A binder for this site on a Xanthomonas carbon-nitrogen hydrolase family protein faces a twofold chemical problem. The target's strands offer backbone groups that need hydrogen-bond partners, while the neighboring helices mix greasy side chains with charged ones. The candidate is a 63-residue minibinder.

Target sequence: MKLTAAQILSTPGQIEENISKHLDVIRLAASRGADVLVFPELSLTGYEPGLAQALAVHPADQRFDQFQLASDRHGMPIAVGAPTKGAKGTEISMLCFQPGLERTSYSKQQLHPDEFPFFTAGTEQLVLRHADQLLAPAICYESLQASHAEQAAASGAGVYLASVAKSERGMTSAYSHYPTIAKTHSDTPRIS

Starting binder: MKKKRKIKVRDFKKGIKLLLEGWIDEDGEAEVRIIKKEGNVENVKVKAVPLSEESFIVEIDLN

The two are predicted to dock like this:
């Protein structure tokens, strides 16, 4: 299985321009035989907490039909970062496009404290399927919390997919604190 | 001399948190090492593939 994580520089608030950037990356990943493609946190809008409510989208938005078509054409699940309209406020989400399936979304469950003024947490873990693999998405800060990865594993996920914003500081700090998780992986012979 | 950049991988597998340090040259090839403080080093291949000055993909090959 070839997992592919994208890094792009989103233009703040410019959803249509950013869609074009995503499609360019999707073409590259597909040409290289990617099995799964994941974009960064809030990749569709950039990391703009102050704009998120105004920019929030719905997964069914026709502008995203192109992502579903690409997923279907290449047999490749695609996860795109976006602010979404939730029942209690704006959520930080992955829009998930899967071959031959109705698009879904996953909303970040464990927000960073700096995100509390702008976003509300999601409540449901999502497990994606590709071939015989079960994949659990994670968004930025929550991927640094061992409890999130443990809950994903308890749901049967053999692959843990993380997307992060352009800030690297939290990642460096968290990596120094998670040696135990690396040991747990070494006990899983096929799915790491 | 070829331009060198540090790469941070923003992808995790169950039970693994990775800190990857490497360089991308102008040909888009990078040598990346997976370093774990505890447990065995796994033979996971990681490759960065540039698209532009502002974008690239990271490929993680799971055997």
């Amino acid at each position: 299985m070839k997992l592919t994580a994208a890094q792009i520089l989103s233009t703040p608030g410019q959803i249509e321009e950013n869609i074009s950037k995503h499609l360019d990356v999707i073409r590259l990943a597909a040409s290289r035989g990617a099995d799964v493609l994941v974009f960064p946190e809030l990749s569709l809008t950039g990391y703009e907490p102050g704009l998120a409510q105004a920019l929030a989208v719905h997964p069914a938005d026709q502008r995203f039909d192109q992502f579903q078509l690409a997923s279907d054409r290449h047999g490749m699940p695609i996860a795109v970062g976006a602010p979404t309209k939730g029942a209690k406020g704006t959520e930080i989400s992955m829009l998930c496009f899967q071959p031959g399936l109705e698009r879904t979304s996953y909303s970040k469950q464990q927000l960073h404290p700096d995100e509390f003024p702008f976003f509300t947490a999601g409540t449901e873990q999502l497990v994606l399927r590709h071939a015989d693999q079960l994949l659990a998405p994670a968004i930025c800060y929550e991927s640094l919390q061992a409890s999130h990865a443990e809950q994903a594993a308890a749901s049967g996920a053999g692959v843990y997919l993380a997307s992060v914003a352009k800030s690297e500081r939290g990642m460096t700090s968290a990596y120094s604190h998670y040696p135990t998780i690396a040991k747990t992986h070494s006990d899983t012979p096929r799915i790491s | 001399m070829k331009k060198k950049r540090k790469i941070k991988v923003r992808d995790f597998k169950k039970g693994i948190k990775l800190l990857l340090e490497g360089w991308i040259d102008e040909d888009g090839e990078a040598e990346v090492r997976i370093i774990k403080k505890e447990g065995n080093v796994e033979n996971v291949k990681v490759k960065a593939v540039p698209l532009s000055e502002e974008s690239f993909i990271v490929e993680i090959d799971l055997n």

At the outset, the binder's fifth strand pairs with the target's backbone at L3, A5 and Q7, and binder V49, L51 and I57 lean on the helix carrying target L28. All structures here are computed predictions, and all outcomes come from assessing their interfaces, not from measurement. Each design modifies the template, meaning the best binder so far.

## Design 1: position 14

Binder K14, in a loop, only grazes target A153. For binding, is K to E at position 14 one to keep or toss?

Result: Either; predicted binding is about the same, and the template stands. The binder adopts a different pose, where E14 has no lasting partner. Charge probably matters little at such a marginal position.

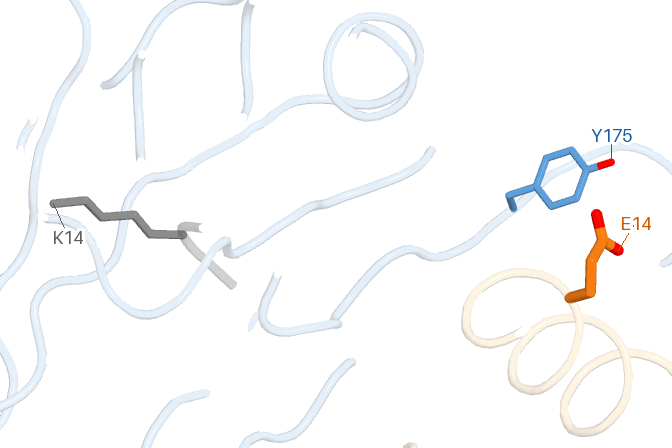
K to E at position 14 near target Y175, with the old binder overlaid on the new pose, the old side chain gray, the new orange and target residues blue. Throughout, dashed lines are the polar contacts of just the one model drawn; the discussion ignores those that don't recur across predictions.

## Design 2: positions 42 and 59

Binder loop residue E42 has no stable target contact, while E59, on the fifth strand, forms salt bridges with target K2 and R32. Rank E to K at position 42 plus E to Q at position 59 against the template: which should bind more strongly?

Result: Neither; they look equivalent in the prediction, so the template stays. In a different pose, K42 remains unengaged. Q59 lies against target K2 and T4 and hydrogen-bonds to T4 and the R32 backbone, which may compensate for the lost salt bridges.

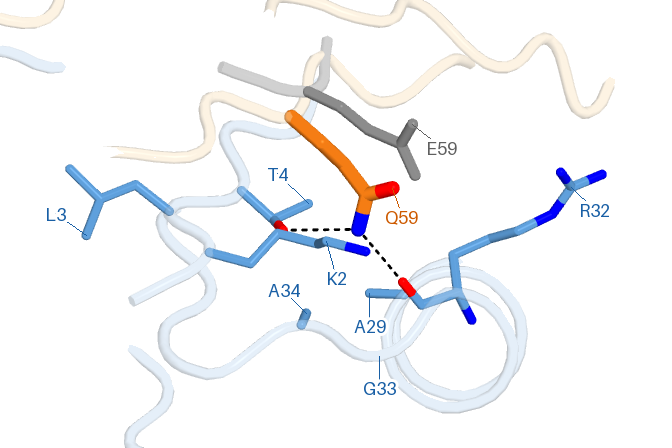
E to Q at position 59, with target K2, T4 and R32.

## Design 3: position 56

Binder F56, on the fifth strand, rests against target Q7 and pairs with its backbone. Does F to Y at position 56 improve binding, or is it a liability?

Result: Neither; it is predicted to be neutral and is not adopted. The pose shifts, but Y56 makes the same contacts, so its hydroxyl appears to add nothing.

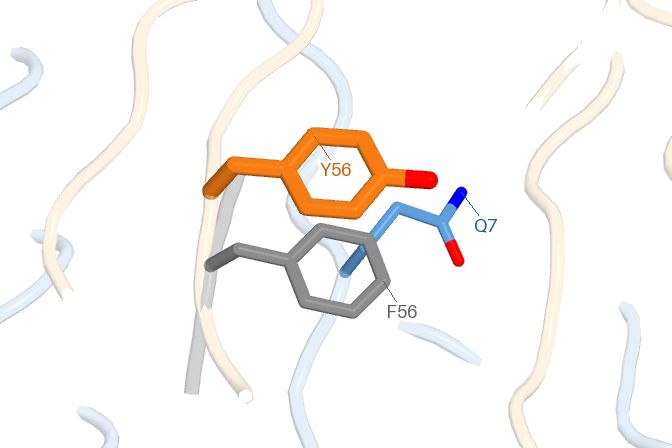
F to Y at position 56, beside target Q7.

## Design 4: positions 5 and 51

Binder R5, on the first strand, has no consistent partner, and loop residue L51 sits against target D24, V25 and L28. After R to I at position 5 and L to E at position 51, does binding go down?

Result: No, predicted binding rises greatly, and this becomes the template. I5 meets target Q7, while E51 retains the leucine's neighbors despite bringing its negative charge near D24. As the pose shifts, binder I7 reaches target A5, binder K8 hydrogen-bonds to the target's S143 backbone, and binder R10 meets target A149. Binder E54 loses its backbone bond to target L9.

Isoleucine favors strand structure and may help seat the first strand, but neither substitution is tested alone.

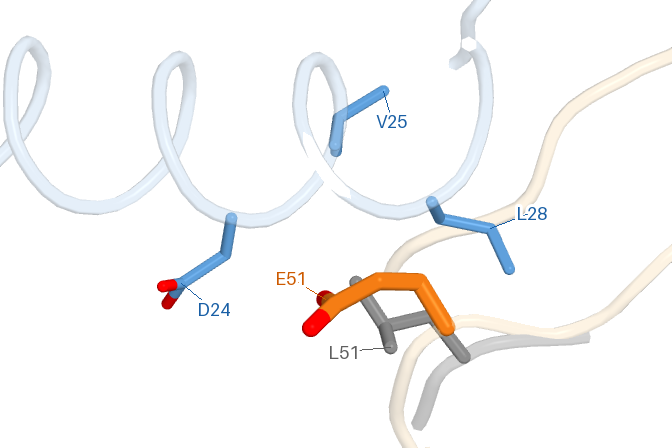
L to E at position 51, with target D24, V25 and L28.

## Design 5: position 3

Binder K3, in the opening loop, brushes target Q7. K to D at position 3: keep or toss?

Result: Either; computed binding hardly changes, and the template remains. The pose shifts and D3 only skims target K166, apparently trading one marginal contact for another.

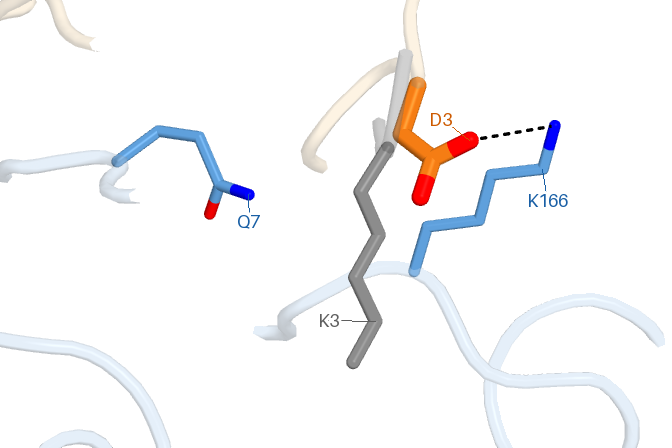
K to D at position 3, with target Q7 and K166.

## Design 6: position 11

Binder D11, on the first strand, makes only glancing contact with target G158. Which should bind more strongly, the template or the design with D to A at position 11?

Result: The template is predicted to be stronger and is retained. A11 only grazes target L3, Y160 and L161. The strand's pairing changes: binder K8 loses its bonds to the target's S143 and A162 backbone and replaces binder K6 opposite target V164. New contacts from binder I7 and V9 seem not to compensate. D11 may help hold the strand in register.

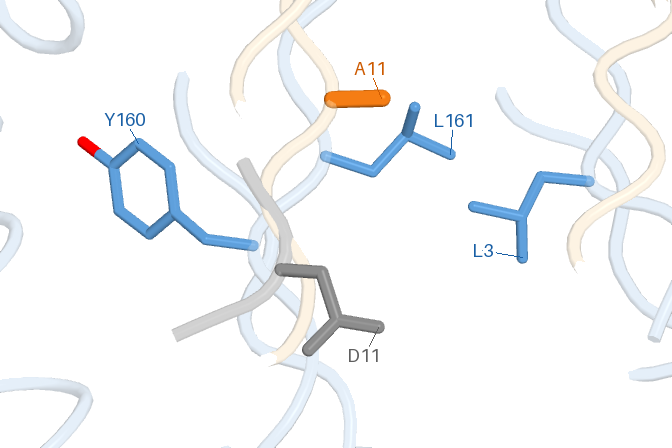
D to A at position 11 near target L3, Y160 and L161, with the old binder overlaid on the new pose.

## Design 7: position 8

Binder K8, on the first strand, pairs with target A162 and hydrogen-bonds to the backbone of target S143. Is K to V at position 8 an improvement or a liability?

Result: Neither, by prediction, and lysine stays. In a shifted pose, V8 preserves the A162 pairing and nestles against S143 and Y160 of the target. Nonpolar contact plausibly offsets the missing hydrogen bond.

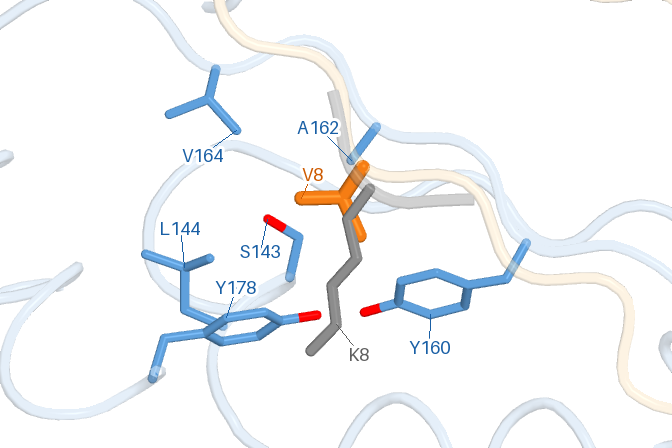
K to V at position 8, with target S143, Y160 and A162.

## Design 8: positions 10 and 59

Binder R10, on the first strand, lies against target A149 and Y160 and pairs with the latter's backbone. Binder E59 bridges to target K2 and R32. Does binding drop with R to A at position 10 and E to D at position 59?

Result: Yes, predicted binding falls sharply, and the pair is discarded. A10 still touches Y160 but loses the pairing and the A149 contact. D59 hydrogen-bonds to target T4 and keeps the salt bridge to R32, but not to K2. The pose shifts, and binder K6 comes unpaired from target V164. Shorter side chains may loosen both strands, though their shares cannot be separated.

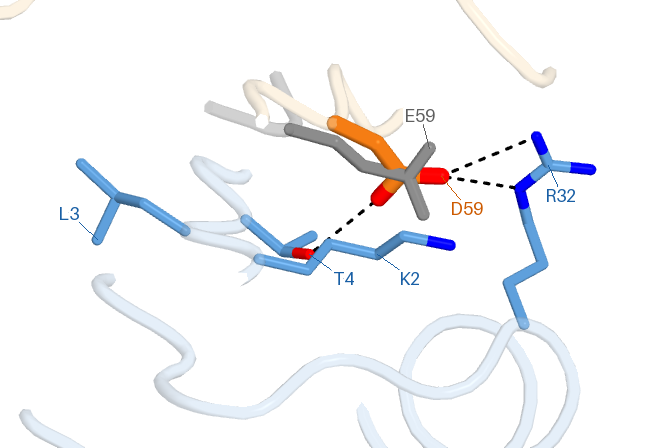
E to D at position 59, with target K2, T4 and R32.

## Design 9: positions 49 and 59

Binder V49, on the fourth strand, rests on target L28 and R32, while binder E59 pairs its charge with target K2 and R32. V to T at position 49 with E to A at position 59: keep or toss?

Result: Toss; predicted binding is far weaker. T49 has the same neighbors but brings a polar hydroxyl toward leucine, and A59 touches target K2 and T4 without salt bridges. As the pose shifts, binder I5, K6 and R10 lose their respective links to target Q7, V164 and A149. Either substitution, or both, could be responsible.

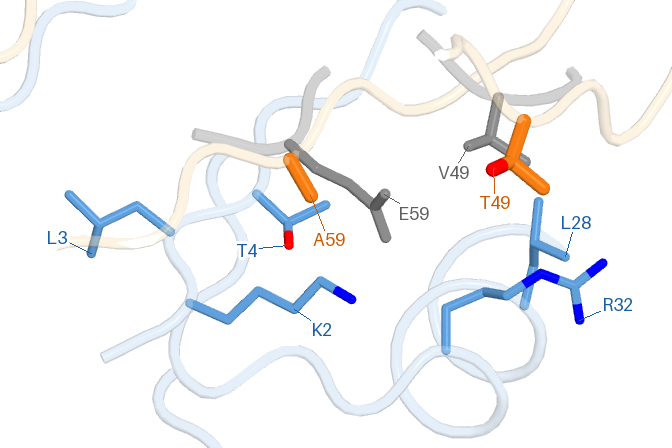
V to T at position 49 and E to A at position 59, with target K2, T4, L28 and R32.

## Design 10: positions 6 and 10

On the binder's first strand, K6 touches and pairs with target V164, and R10 spans target A149 and Y160. How does K to N at position 6 with R to K at position 10 rank against the template?

Result: Their predicted binding is equivalent, so the template continues. Both backbone pairings survive a shift in pose. N6 meets target K166, whose backbone now bonds to binder K4, and K10 touches Y160 but not A149. Intact pairing may matter more than these particular side chains.

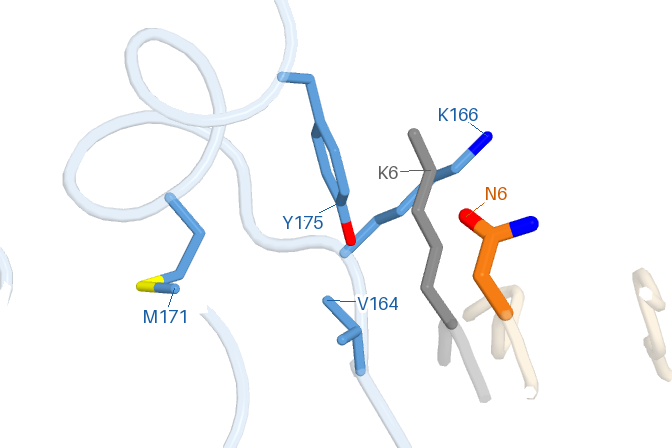
K to N at position 6, with target V164 and K166.

## Design 11: position 3

The template's loop residue K3 makes only faint contact with target Q7. Does K to N at position 3 help binding or hinder it?

Result: It improves predicted binding and joins the template. N3 settles against Q7, and the shifted pose brings binder K6 onto target Y175 and binder L19 onto target Y178. A neutral amide may suit the glutamine better than either lysine or the similarly sized, charged aspartate.

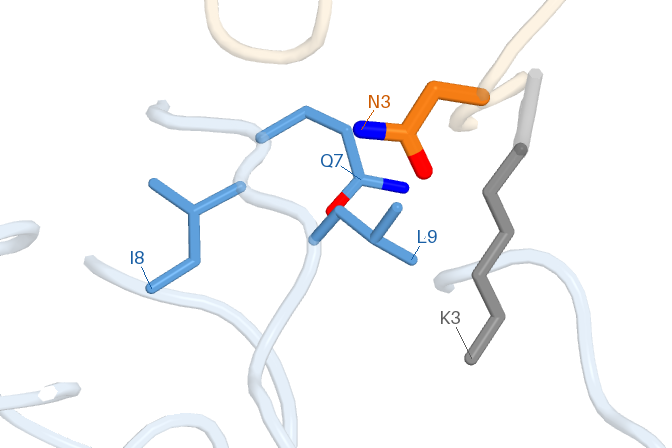
K to N at position 3, with target Q7, I8 and L9.

## Design 12: position 59

Binder E59 still holds its salt bridges to target K2 and R32. After E to M at position 59, does binding weaken?

Result: No, it is predicted to stay level, and glutamate remains. M59 lies along target K2, R32 and A34, and binder D61 gains contact with target K2. The salt bridges thus seem replaceable. Length may count for more, since glutamine and methionine are tolerated, whereas the shorter aspartate and alanine appear only in much weaker designs, each alongside another substitution.

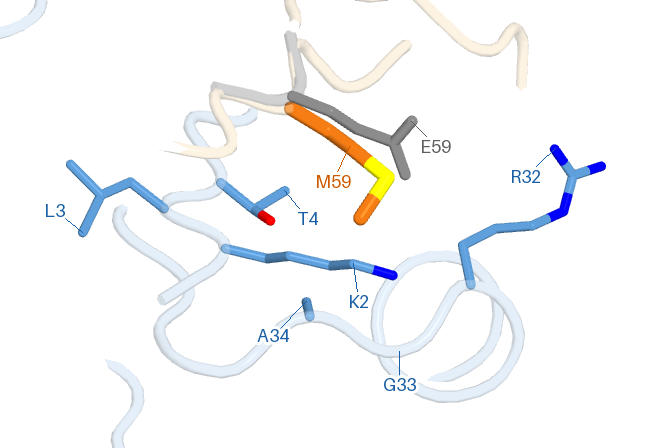
E to M at position 59, with target K2, R32 and A34.

## Design 13: position 33

Binder R33, on the third strand, has no regular contact with the target. Is R to F at position 33 worth keeping?

Result: Toss it; predicted binding worsens. F33 reaches target K183, but the pose shifts and the backbone of binder K4 loses its hydrogen bond to target Q7. The peripheral contact may come at the cost of a better fit elsewhere.

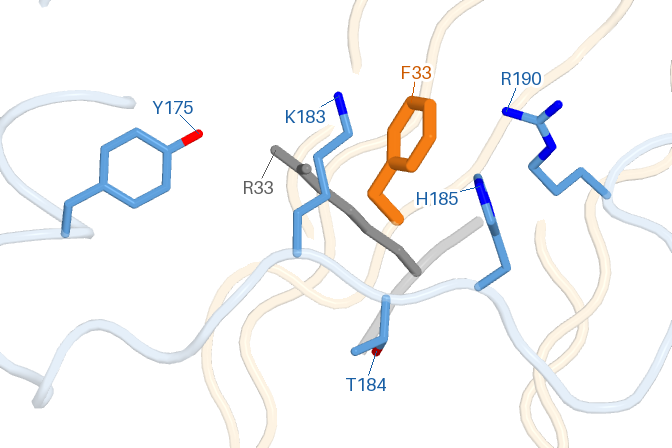
R to F at position 33, with target K183 and its neighbors.

## Design 14: position 8

In the template carrying N3, binder K8 still bonds to the target backbone at S143 and A162. Which should bind more tightly, this template or the design with K to V at position 8?

Result: Neither; the predictions are comparable, and K8 stays. V8 again pairs with A162 and contacts S143 and Y160. Binder N3 adds hydrogen bonds with target Q7 and I8, to no clear benefit. Polar and nonpolar side chains both seem workable at position 8.

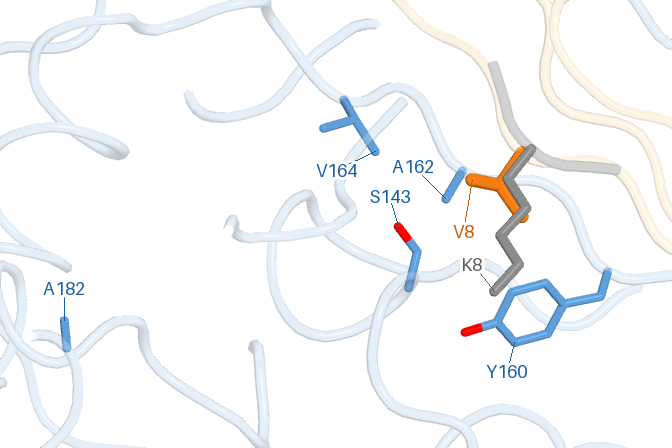
K to V at position 8, with target S143, Y160 and A162.

## Design 15: positions 6 and 51

Binder K6 pairs with target V164 and leans on target Y175, while binder E51 sits by target D24, V25 and L28. Are K to L at position 6 and E to L at position 51 together an asset or a liability?

Result: Neither; the pair is computed to be neutral and is not carried forward. L6 keeps the pairing and contacts target V164 and M171 instead of Y175. L51 covers the same patch without the like-charge pairing with D24. This hints that I5 matters more than E51 in design 4, although L6 could mask an effect.

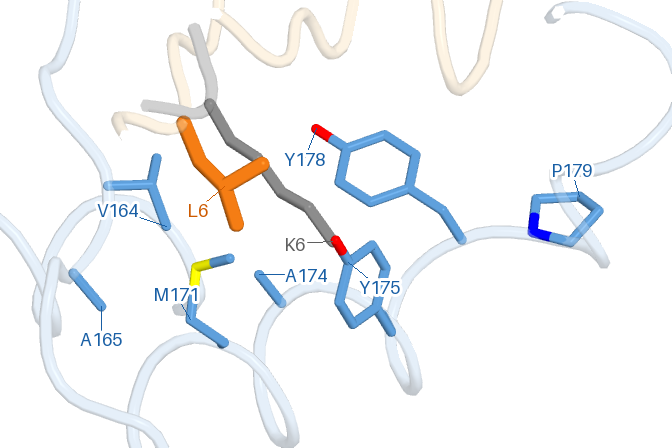
K to L at position 6, with target V164, M171 and Y175.

## Design 16: position 47

Binder K47, on the fourth strand, sits near target R32, another positive charge. Does K to R at position 47 lower binding?

Result: No, predicted binding holds steady, and the template is unchanged. R47 touches target T184 and forms a salt bridge with target D187, yet remains near R32. The shifted pose also separates binder L19 from target Y178, so gain and loss may cancel.

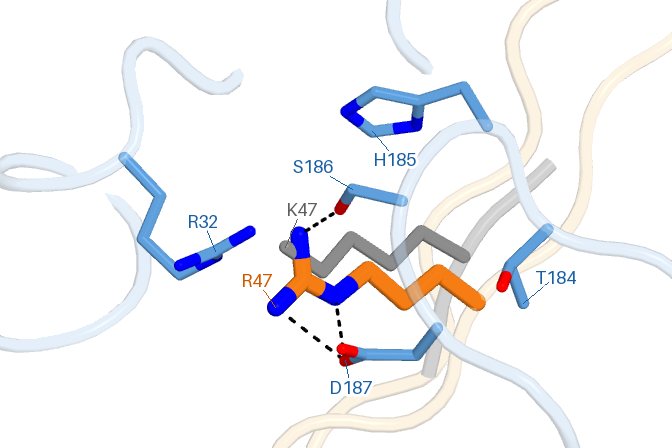
K to R at position 47, with target R32, T184 and D187.

## What the target wants

The best binder is design 11, carrying K to N at position 3, R to I at position 5 and L to E at position 51. It has a confidently modelled interface and is predicted to bind far better than the start.

Final binder: MKNKIKIKVRDFKKGIKLLLEGWIDEDGEAEVRIIKKEGNVENVKVKAVPESEESFIVEIDLN

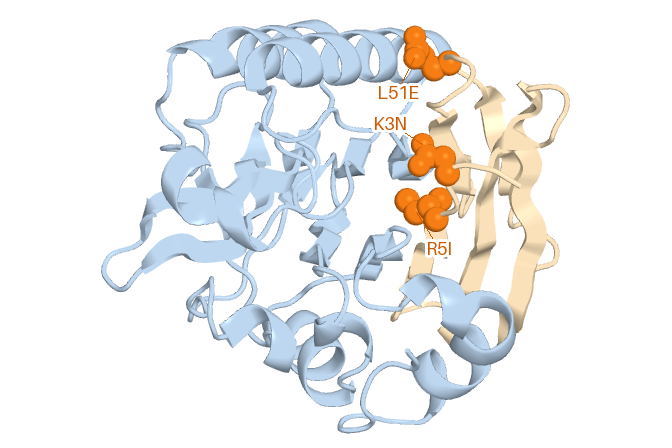
The final complex, with the target pale blue, the binder pale orange and the side chains that differ from the start as orange spheres.

The predictions favor a binder that pairs with two stretches of target backbone. Binder positions 56, 58, 60 and 62 follow target Q7, A5, L3 and M1, while positions 6, 8, 10 and 12 follow target V164, A162, Y160 and G158. Nonpolar binder residues fill in around them: F12 by target A149, A153 and Y160, I7 by target A5, and V49 and I57 by target L28.

Near target Q7, the predictions favor a neutral amide at binder position 3, with isoleucine at 5 and either phenylalanine or tyrosine at 56. Position 59 seems to want a long side chain, charged or not. Position 8 accepts lysine or valine, and in paired substitutions 6 accepts asparagine or leucine, 10 lysine, and 51 glutamate or leucine.

The predictions argue against alanine at 11, phenylalanine at 33, and shortening 59 together with alanine at 10 or threonine at 49. Each of these costs a backbone hydrogen bond in or just before the binder's first strand, which suggests protecting that segment's fit before adding contacts at the edges.